The binder covers a patch of a bacterial Nudix hydrolase domain-containing protein where a β-strand, the loop leading into it and a helix near the C terminus lie close together. The binder is a nanobody, and residues are numbered sequentially along each chain, not by an antibody scheme. Every structure and binding outcome here is a computed prediction, not a measurement.

Target sequence: MTAVLAAGCVLWRRCPGPGEAAVEVAVVHRPKYDDWSLPKGKLKRGEPAEAGAVREVLEETGMTCRLGPFLATVRYVLADGRTKEVRYWAAEATGGTFVPNREVDAVRWLPPRAARGLLTQERDVQLVAALVGVLGEG

Starting nanobody: QVQLVESGGGLVRTGGSLRLSCAASGSIDGNAAWKWYRQAPGLQREWIATILSGGIEIYASSVEGRFTGSRENEETVYLYLNNLEPEDTAVYYCEVWFTDTNKSYWGQGTQVTVSS

A model of the two together, with the target as the first chain:
């Protein structure tokens, strides 16, 4: 098998505070690439993609979450010629605390428009748009 | 101004396949996003696929595993529709979105009808 399999989430929460409810998404900074992205990682051998998505959210952001709808699959070819396939779910944060780690040294919670402006890769921008579509049709 | 024309729709039986094309009136910047949507009667338009530069493909959960997009060249993308079901019956639209200017151009759509 030549494909690299990974799973990740568009991790979201309701924004507490006065006024109308707002949605924020978590974007993570990866020091290895000096970029902002969404939490994701390679599946372990035999690991279901849903379980991997939840595990990667916890490992990278410190958040527990409730897994929501499957949003999308992203496919591309890596430099070594292998295909990478990342499956993404919506995930609502339910608790936890971020602690900087080797893969992620910062997490920002941003409204979708601001998140799209910070995310380094256009593919991640499309995933935030997909989340907005499932949470509330505008 | 960019004009887009979708083609390749038609009537097909359940389980069948089609190839849709989206052709632009001129060469499209490689950084633009090519997107596919569909709209069944009485429903809202549904995003189904995005094709980006560098061979990056994004598929909505509703079509994952059955539809495959590809970029043929600077003017044309395809969408391969496989294992079609009656629920896939819709008008299929192509959009080109220029991320740097946030401008979009749309085609007029091509009808896909899947019969039992």
């Amino acid at each position: 098998m030549t494909a690299v399999l990974a799973a990740g989430c568009v991790l979201w929460r309701r924004c507490p505070g006065p006024g109308e409810a707002a949605v924020e998404v978590a974007v993570v900074h990866r020091p290895k690439y000096d970029d902002w992205s969404l939490p994701k990682g390679k599946l372990k051998r035999g690991e279901p993609a849903e379980a991997g998505a939840v595990r990667e959210v916890l490992e990278e952001t410190g958040m527990t979450c409730r897994l929501g709808p499957f949003l999308a699959t992203v496919r591309y070819v890596l430099a070594d010629g292998r295909t990478k396939e990342v499956r993404y779910w919506a995930a609502e944060a339910t608790g936890g605390t971020f602690v900087p780690n080797r893969e992620v040294d910062a997490v920002r919670w941003l409204p979708p428009r601001a998140a799209r402006g910070l995310l380094t890769q256009e593919r991640d921008v499309q995933l935030v748009a997909a989340l907005v579509g499932v949470l509330g049709e505008g | 101004q960019v004009q887009l024309v979708e083609s390749g729709g038609g009537l097909v039986r359940t389980g069948g396949s089609l190839r849709l094309s989206c052709a632009a009136s001129g060469s499209i910047d490689g950084n633009a996003a090519w997107k596919w949507y569909r709209q069944a009667p009485g429903l809202q338009r549904e995003w189904i696929a995005t094709i980006l530069s560098g061979g990056i493909e994004i598929y909505a959960s509703s079509v994952e595993g059955r539809f495959t997009g590809s970029r043929e060249n600077e003017e044309t993308v395809y969408l391969y529709l496989n294992n079609l079901e009656p629920e896939d019956t819709a008008v299929y639209y192509c959009e080109v979105w220029f991320t740097d200017t946030n401008k979009s151009y749309w085609g007029q759509g091509t009808q896909v009808t899947v019969s039992s």

On the target, the loop supplies F70, the strand runs from L71 to Y76, and the helix presents E122, R123, Q126 and L127. The nanobody's CDR2 lies along the strand, with its E57 and Y59 hydrogen-bonding, backbone to backbone, to target R75 and T73. Binder L52, I56 and I58 reach toward the helix, while framework residues W47, S61 and E64 cover the loop and the start of the strand.

## Variant 1: L52Y

L52Y is strongly disfavored by the calculation. In the starting design, this CDR2 leucine rests against E122 and R123 of the target helix. With tyrosine there, the model finds no reliable placement for the binder, so there are no new contacts to inspect. The larger ring may be hard to accommodate in this version of the nanobody, but that is a guess. The starting design stays.

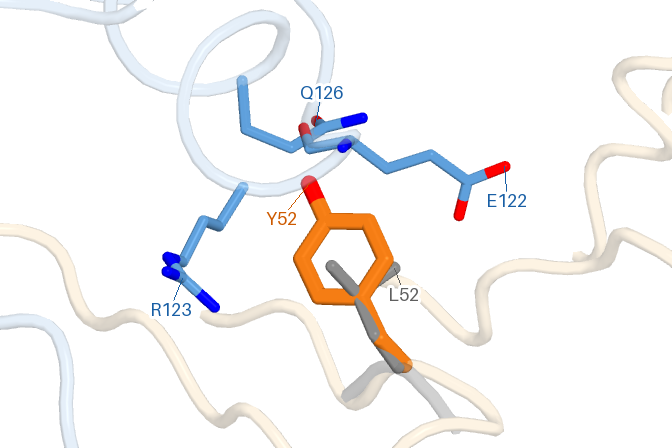
L52Y, overlaid on the earlier design's pose, with the old side chain in gray, the new one in orange and target E122, R123 and Q126 in blue. In every panel, a dashed line is a polar contact in that particular model; a bond that most other predictions lack is treated as absent in the text.

## Variant 2: E57S+I58G+Y59L

The calculation strongly disfavors E57S+I58G+Y59L. These swaps rewrite the CDR2 segment that pairs with the target strand, and no dependable pose remains. Binder I58 had filled the space among target V74, R123 and Q126, and binder Y59 had leaned on R75. Glycine leaves no side chain for packing and makes a backbone more flexible, so it is a plausible culprit, although the three swaps cannot be separated here.

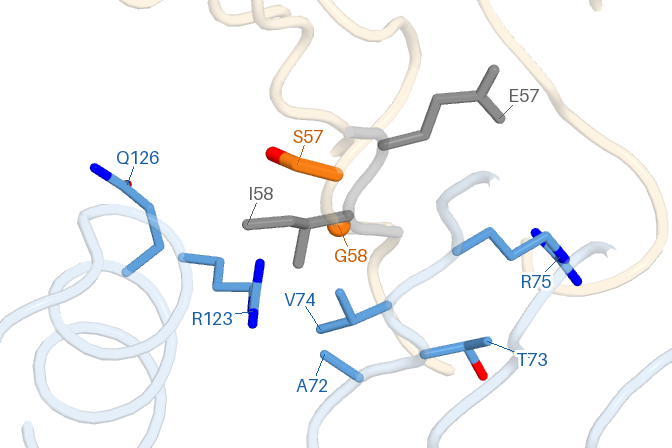
I58G and E57S, overlaid on the earlier pose, near target A72 to R75, R123 and Q126.

## Variant 3: I58T

On its own, I58T is heavily disfavored. Threonine keeps isoleucine's branched shape but is shorter and carries a hydroxyl, and the complex is no longer predicted with confidence. The likely lesson is that the space between target V74 and the helix needs a sizable nonpolar side chain. Arginine and glutamine have polar tips, but their carbon stems make good packing surfaces.

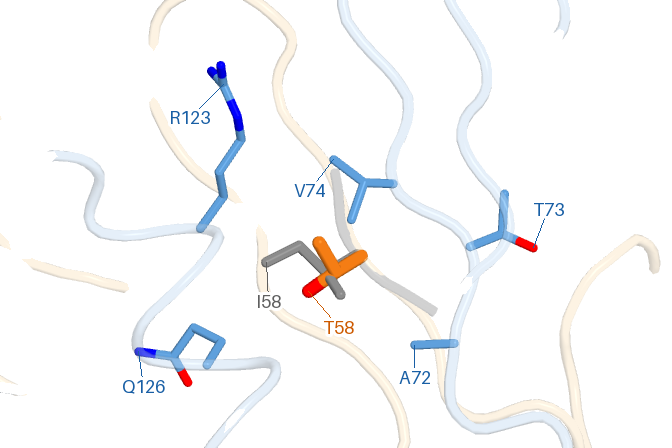
I58T, overlaid on the earlier pose, with target A72, T73, V74, R123 and Q126.

## Variant 4: L52K+E57S+T99Y

L52K+E57S+T99Y is also disfavored by a wide margin. Lysine brings a positive charge to a position that touched both target E122 and R123, where it could be attracted by one and repelled by the other. Serine removes an acid near target R75, and tyrosine adds bulk at a CDR3 position that only grazed E122. Without a trustworthy pose, no single swap can be blamed.

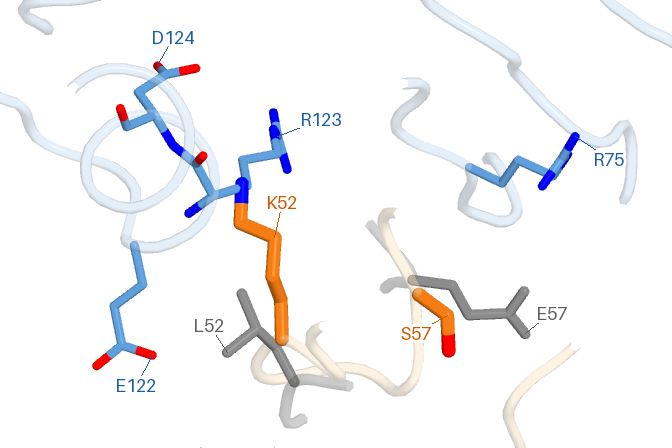
L52K and E57S, overlaid on the earlier pose, with target R75, E122, R123 and D124.

## Variant 5: E57D

The calculation comes down hard against E57D, which keeps the charge and shortens the side chain by one carbon. Binder E57 had bonded to target R75 through its backbone, which aspartate could in principle do too, yet the binder loses its well-defined position. The contacts do not explain this. Aspartate is generally less comfortable in β-strands than glutamate and has less reach, and either could matter. The starting design is still the best design so far.

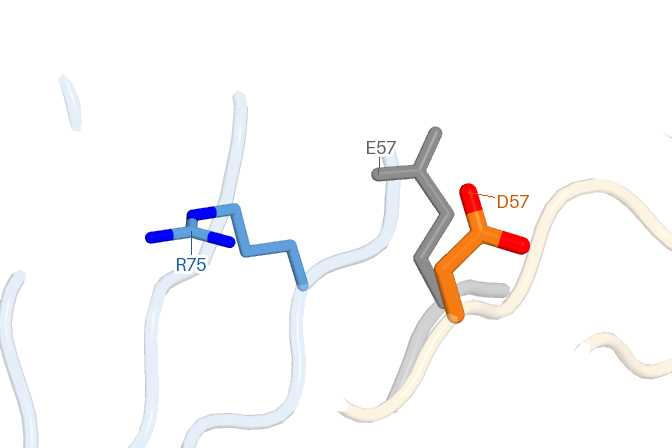
E57D beside target R75.

## Variant 6: L52Y+T99K+N102K

L52Y+T99K+N102K is strongly favored by the calculation. Binder Y52 keeps the leucine's packing against target E122 and R123 and adds a hydrogen bond to the E122 backbone. In CDR3, K99 only brushes target T120 and E122, and K102 makes no lasting contact.

It is tempting to credit the tyrosine, but the same swap alone was strongly disfavored in variant 1. One or both lysines must therefore matter, perhaps by placing positive charge in the neighborhood of E122, though their contacts do not show how. All three swaps are carried forward as the best design so far.

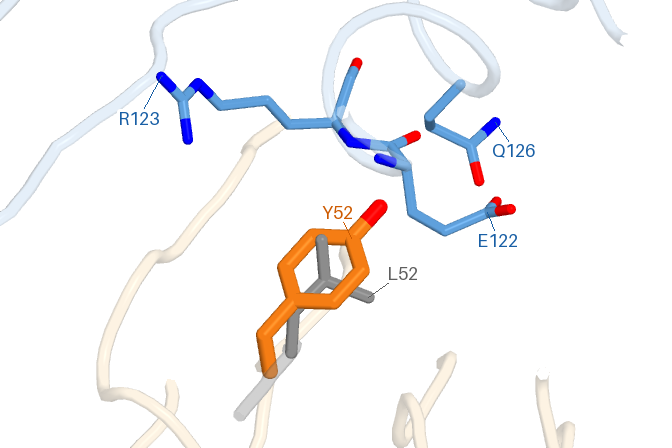
L52Y with target E122, R123 and Q126.

## Variant 7: Y52L+I56T+K99L

Y52L+I56T+K99L is disfavored. Back as leucine, binder position 52 loses its hydrogen bond and its contact with target R123, keeping only E122. T56 touches target Y76 and R123 just as isoleucine did. L99 now packs against E122, while binder W97 loses its contact with that residue. The weaker hold at position 52 and the lost charge at 99 are both reasonable explanations, and none of the swaps is kept.

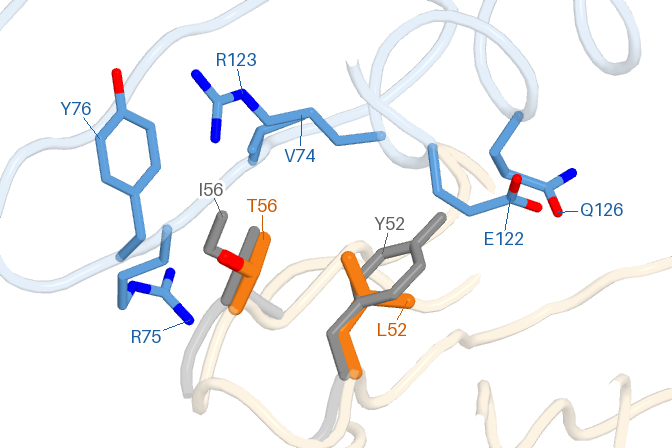
I56T and Y52L with target V74, R75, Y76, E122, R123 and Q126.

## Variant 8: K35T

The calculation strongly disfavors K35T. This CDR1 lysine hydrogen-bonded to target Q126 in the starting design but only skims it in the best design so far, and threonine makes no sustained contact. Elsewhere, binder T50 loses its hydrogen bond to Q126 and binder E64 stops packing on target T73. The long, positive side chain probably helps seat the wider interface, so a faint direct contact does not mean a residue is dispensable.

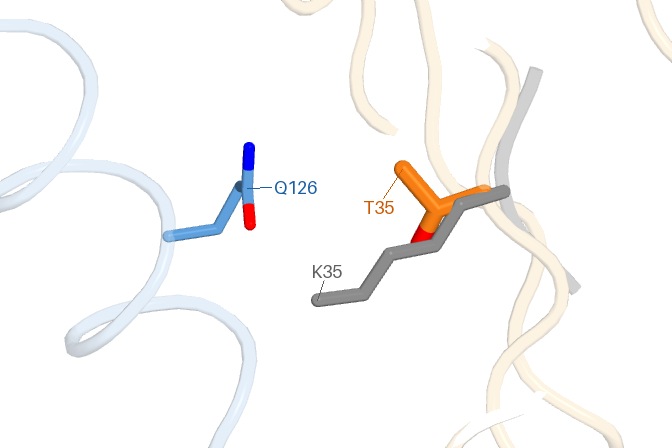
K35T with target Q126.

## Variant 9: A32Y

A32Y leaves the prediction essentially unchanged. Neither alanine nor tyrosine at this CDR1 position stays in touch with the target, so the added ring has nothing there to pack against. The swap is not carried forward.

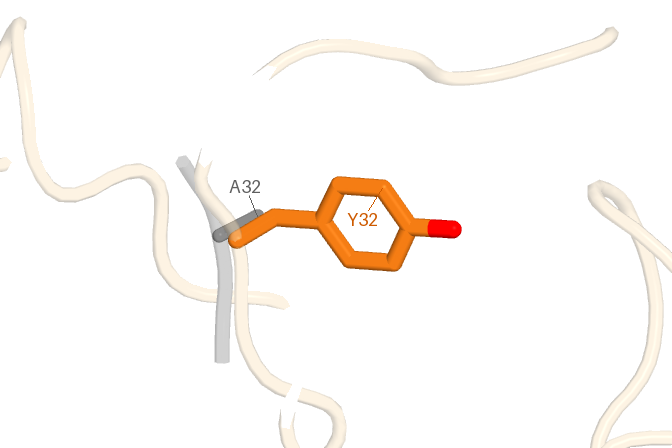
A32Y, with no target residue near enough to be drawn.

## Variant 10: D29S+I56V+K99R

The calculation is indifferent to D29S+I56V+K99R. Binder position 29 is away from the target before and after, and V56 retains isoleucine's contacts with target Y76 and R123. R99 packs on target E122 and forms a salt bridge with it, where lysine had hardly touched. That new pairing brings no net gain in this combination, possibly because an exposed salt bridge competes with water. The best design so far is unchanged.

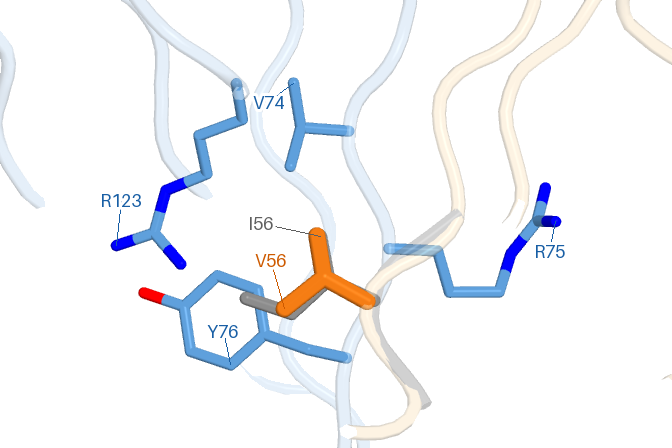
I56V with target V74, R75, Y76 and R123.

## Variant 11: E57S

Tested alone, E57S is strongly disfavored. In the best design so far, binder E57 adds a salt bridge with target R75 to its backbone hydrogen bond. Serine keeps the backbone bond but loses the charge pairing. Its neighbors shift as well: binder I56 and I58 both lose contact with target R123, and I58 picks up A72 and L127. Together with the aspartate result, this suggests that the position needs glutamate's length as well as its charge.

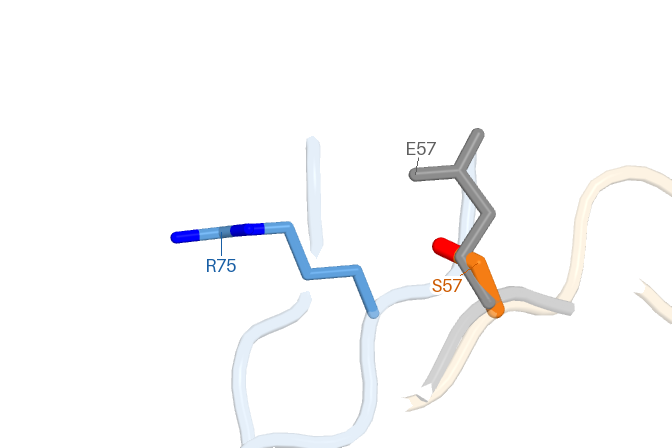
E57S beside target R75.

## Variant 12: I56T

I56T is favored by the calculation. Threonine touches the same target residues as isoleucine, Y76 and R123, and framework W47 gains a hydrogen bond to target Q126. A smaller, more polar side chain may suit these partly polar neighbors and let the binder settle a little differently. The result also suggests that variant 7, which included this swap, suffered from its changes at 52 or 99. With T56, this becomes the best design so far.

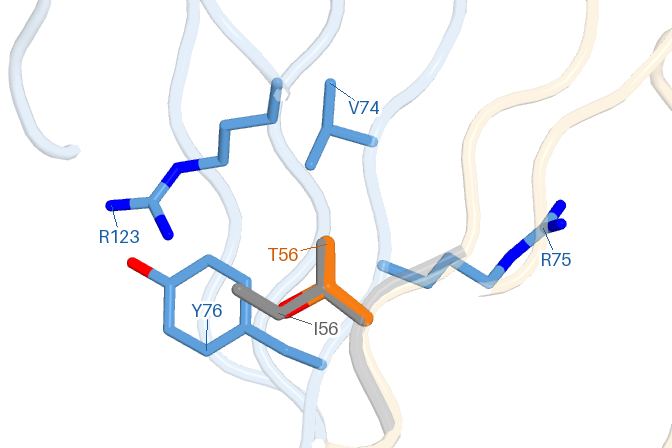
I56T with target V74, R75, Y76 and R123.

## Variant 13: Y52N+G55P+I58L

Y52N+G55P+I58L fares far worse in the calculation, which cannot settle on a pose. Asparagine removes the ring of binder Y52, which packed on target E122 and R123 and hydrogen-bonded to their backbones. Proline restricts the CDR2 backbone where a flexible glycine lightly touched target R75. Leucine keeps position 58 nonpolar but moves its branch point. Any of these could be responsible, and all are left behind.

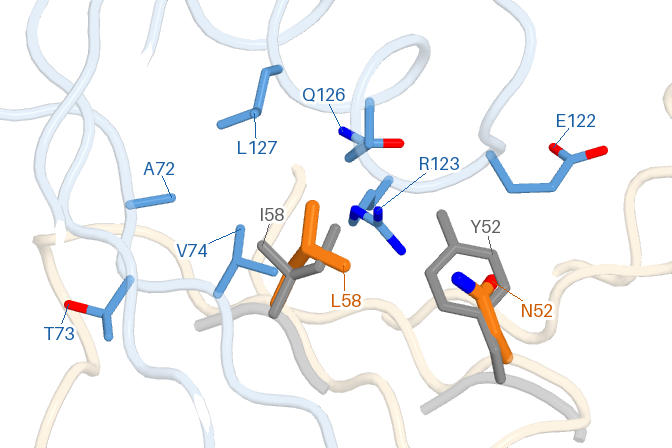
I58L and Y52N with target A72, T73, V74, E122, R123, Q126 and L127.

## Variant 14: W97F

W97F is neither favored nor disfavored. The CDR3 tryptophan packs on target E122, whereas the smaller phenylalanine scarcely reaches it, and the hydrogen bond from binder W47 to target Q126 disappears. Neither contact seems essential to the predicted binding. With nothing gained, tryptophan stays.

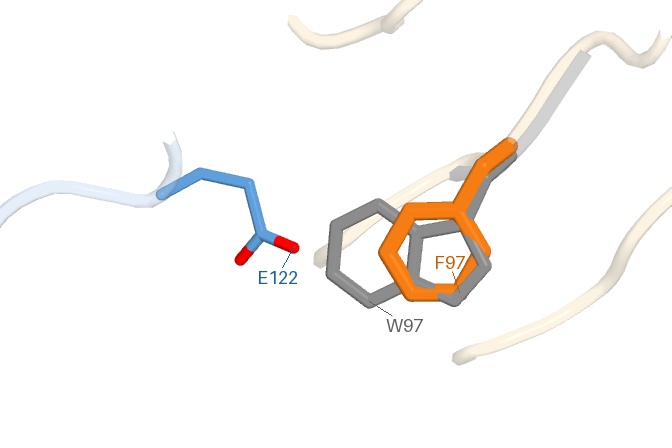
W97F beside target E122.

## Variant 15: W34R+Y52F+I58M

For W34R+Y52F+I58M, the calculation returns roughly a tie. Binder position 34 has no regular target contact with either side chain. F52 still packs on target E122 and R123 but, lacking a hydroxyl, gives up the hydrogen bonds to their backbones. M58 keeps isoleucine's partners and extends to target L127, while binder W47 and T50 lose their hydrogen bonds to Q126. A tie can mean harmless swaps or gains and losses that cancel. The design from variant 12 stays.

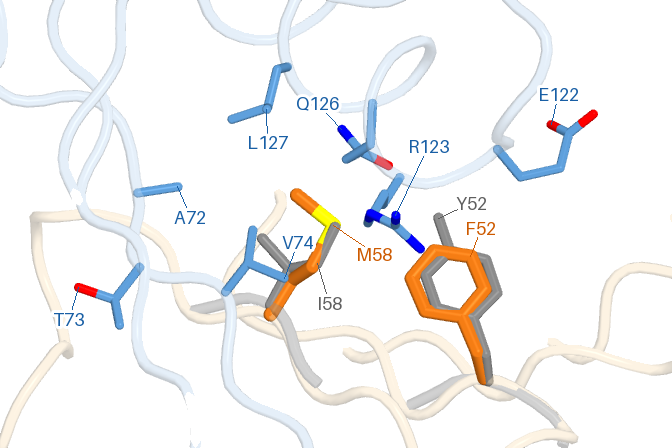
I58M and Y52F with target A72, T73, V74, E122, R123, Q126 and L127.

## Variant 16: I58M

The calculation favors I58M by itself. Methionine is nonpolar like isoleucine but longer and more flexible, and it reaches target L127 while still touching V74, R123 and Q126. Binder K35 gains a salt bridge with target E122. In exchange, binder W47 and T50 lose their hydrogen bonds to Q126, and Y52 loses its bond to the E122 backbone.

Fuller packing between strand and helix, perhaps helped by the salt bridge, appears to outweigh those losses. This also implies that W34R, Y52F or both offset the methionine's benefit in variant 15. M58 is carried forward.

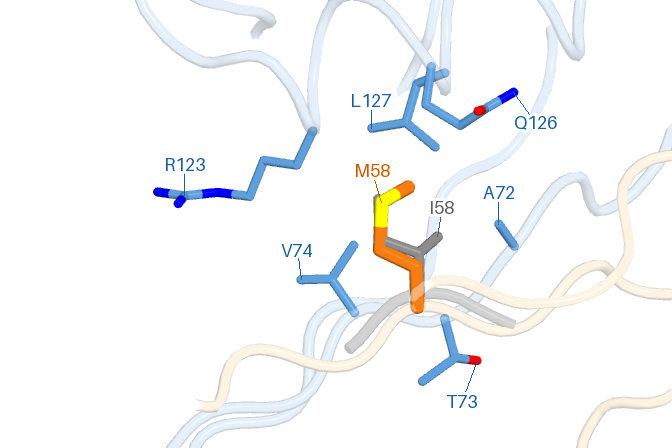
I58M with target A72, T73, V74, R123, Q126 and L127.

## What this target wants

The best design overall is variant 16, which differs from the start by L52Y+I56T+I58M+T99K+N102K. It is strongly favored over the starting nanobody, and its interface is predicted with confidence.

Final nanobody: QVQLVESGGGLVRTGGSLRLSCAASGSIDGNAAWKWYRQAPGLQREWIATIYSGGTEMYASSVEGRFTGSRENEETVYLYLNNLEPEDTAVYYCEVWFKDTKKSYWGQGTQVTVSS

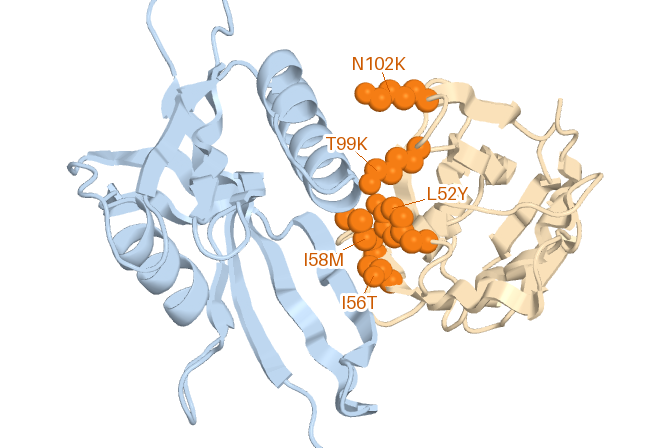
The whole final complex, with the target in pale blue, the binder in pale orange and the side chains that differ from the start as orange spheres.

The predictions favor a binder whose CDR2 pairs with the target strand, through the backbones of E57 and Y59, while its side chains grip the helix. Framework W47, S61 and E64, which were never varied, cover target F70 to T73, and E64 also forms a salt bridge with R75.

Binder position 58 needs a substantial nonpolar side chain among target V74, R123, Q126 and L127, with methionine preferred to isoleucine. Position 57 favors glutamate beside target R75, and position 56 favors threonine against target Y76. Position 35 favors lysine, which ends up paired with target E122. Tyrosine suits position 52, packing and hydrogen-bonding at E122 and R123, but it was favored only in the company of positive residues at 99 and 102.

The predictions argue against a small or polar residue at 58, against shortening or neutralizing E57, and against trading K35 for threonine. They show little to gain from added bulk at a position such as 32, which does not reach the target.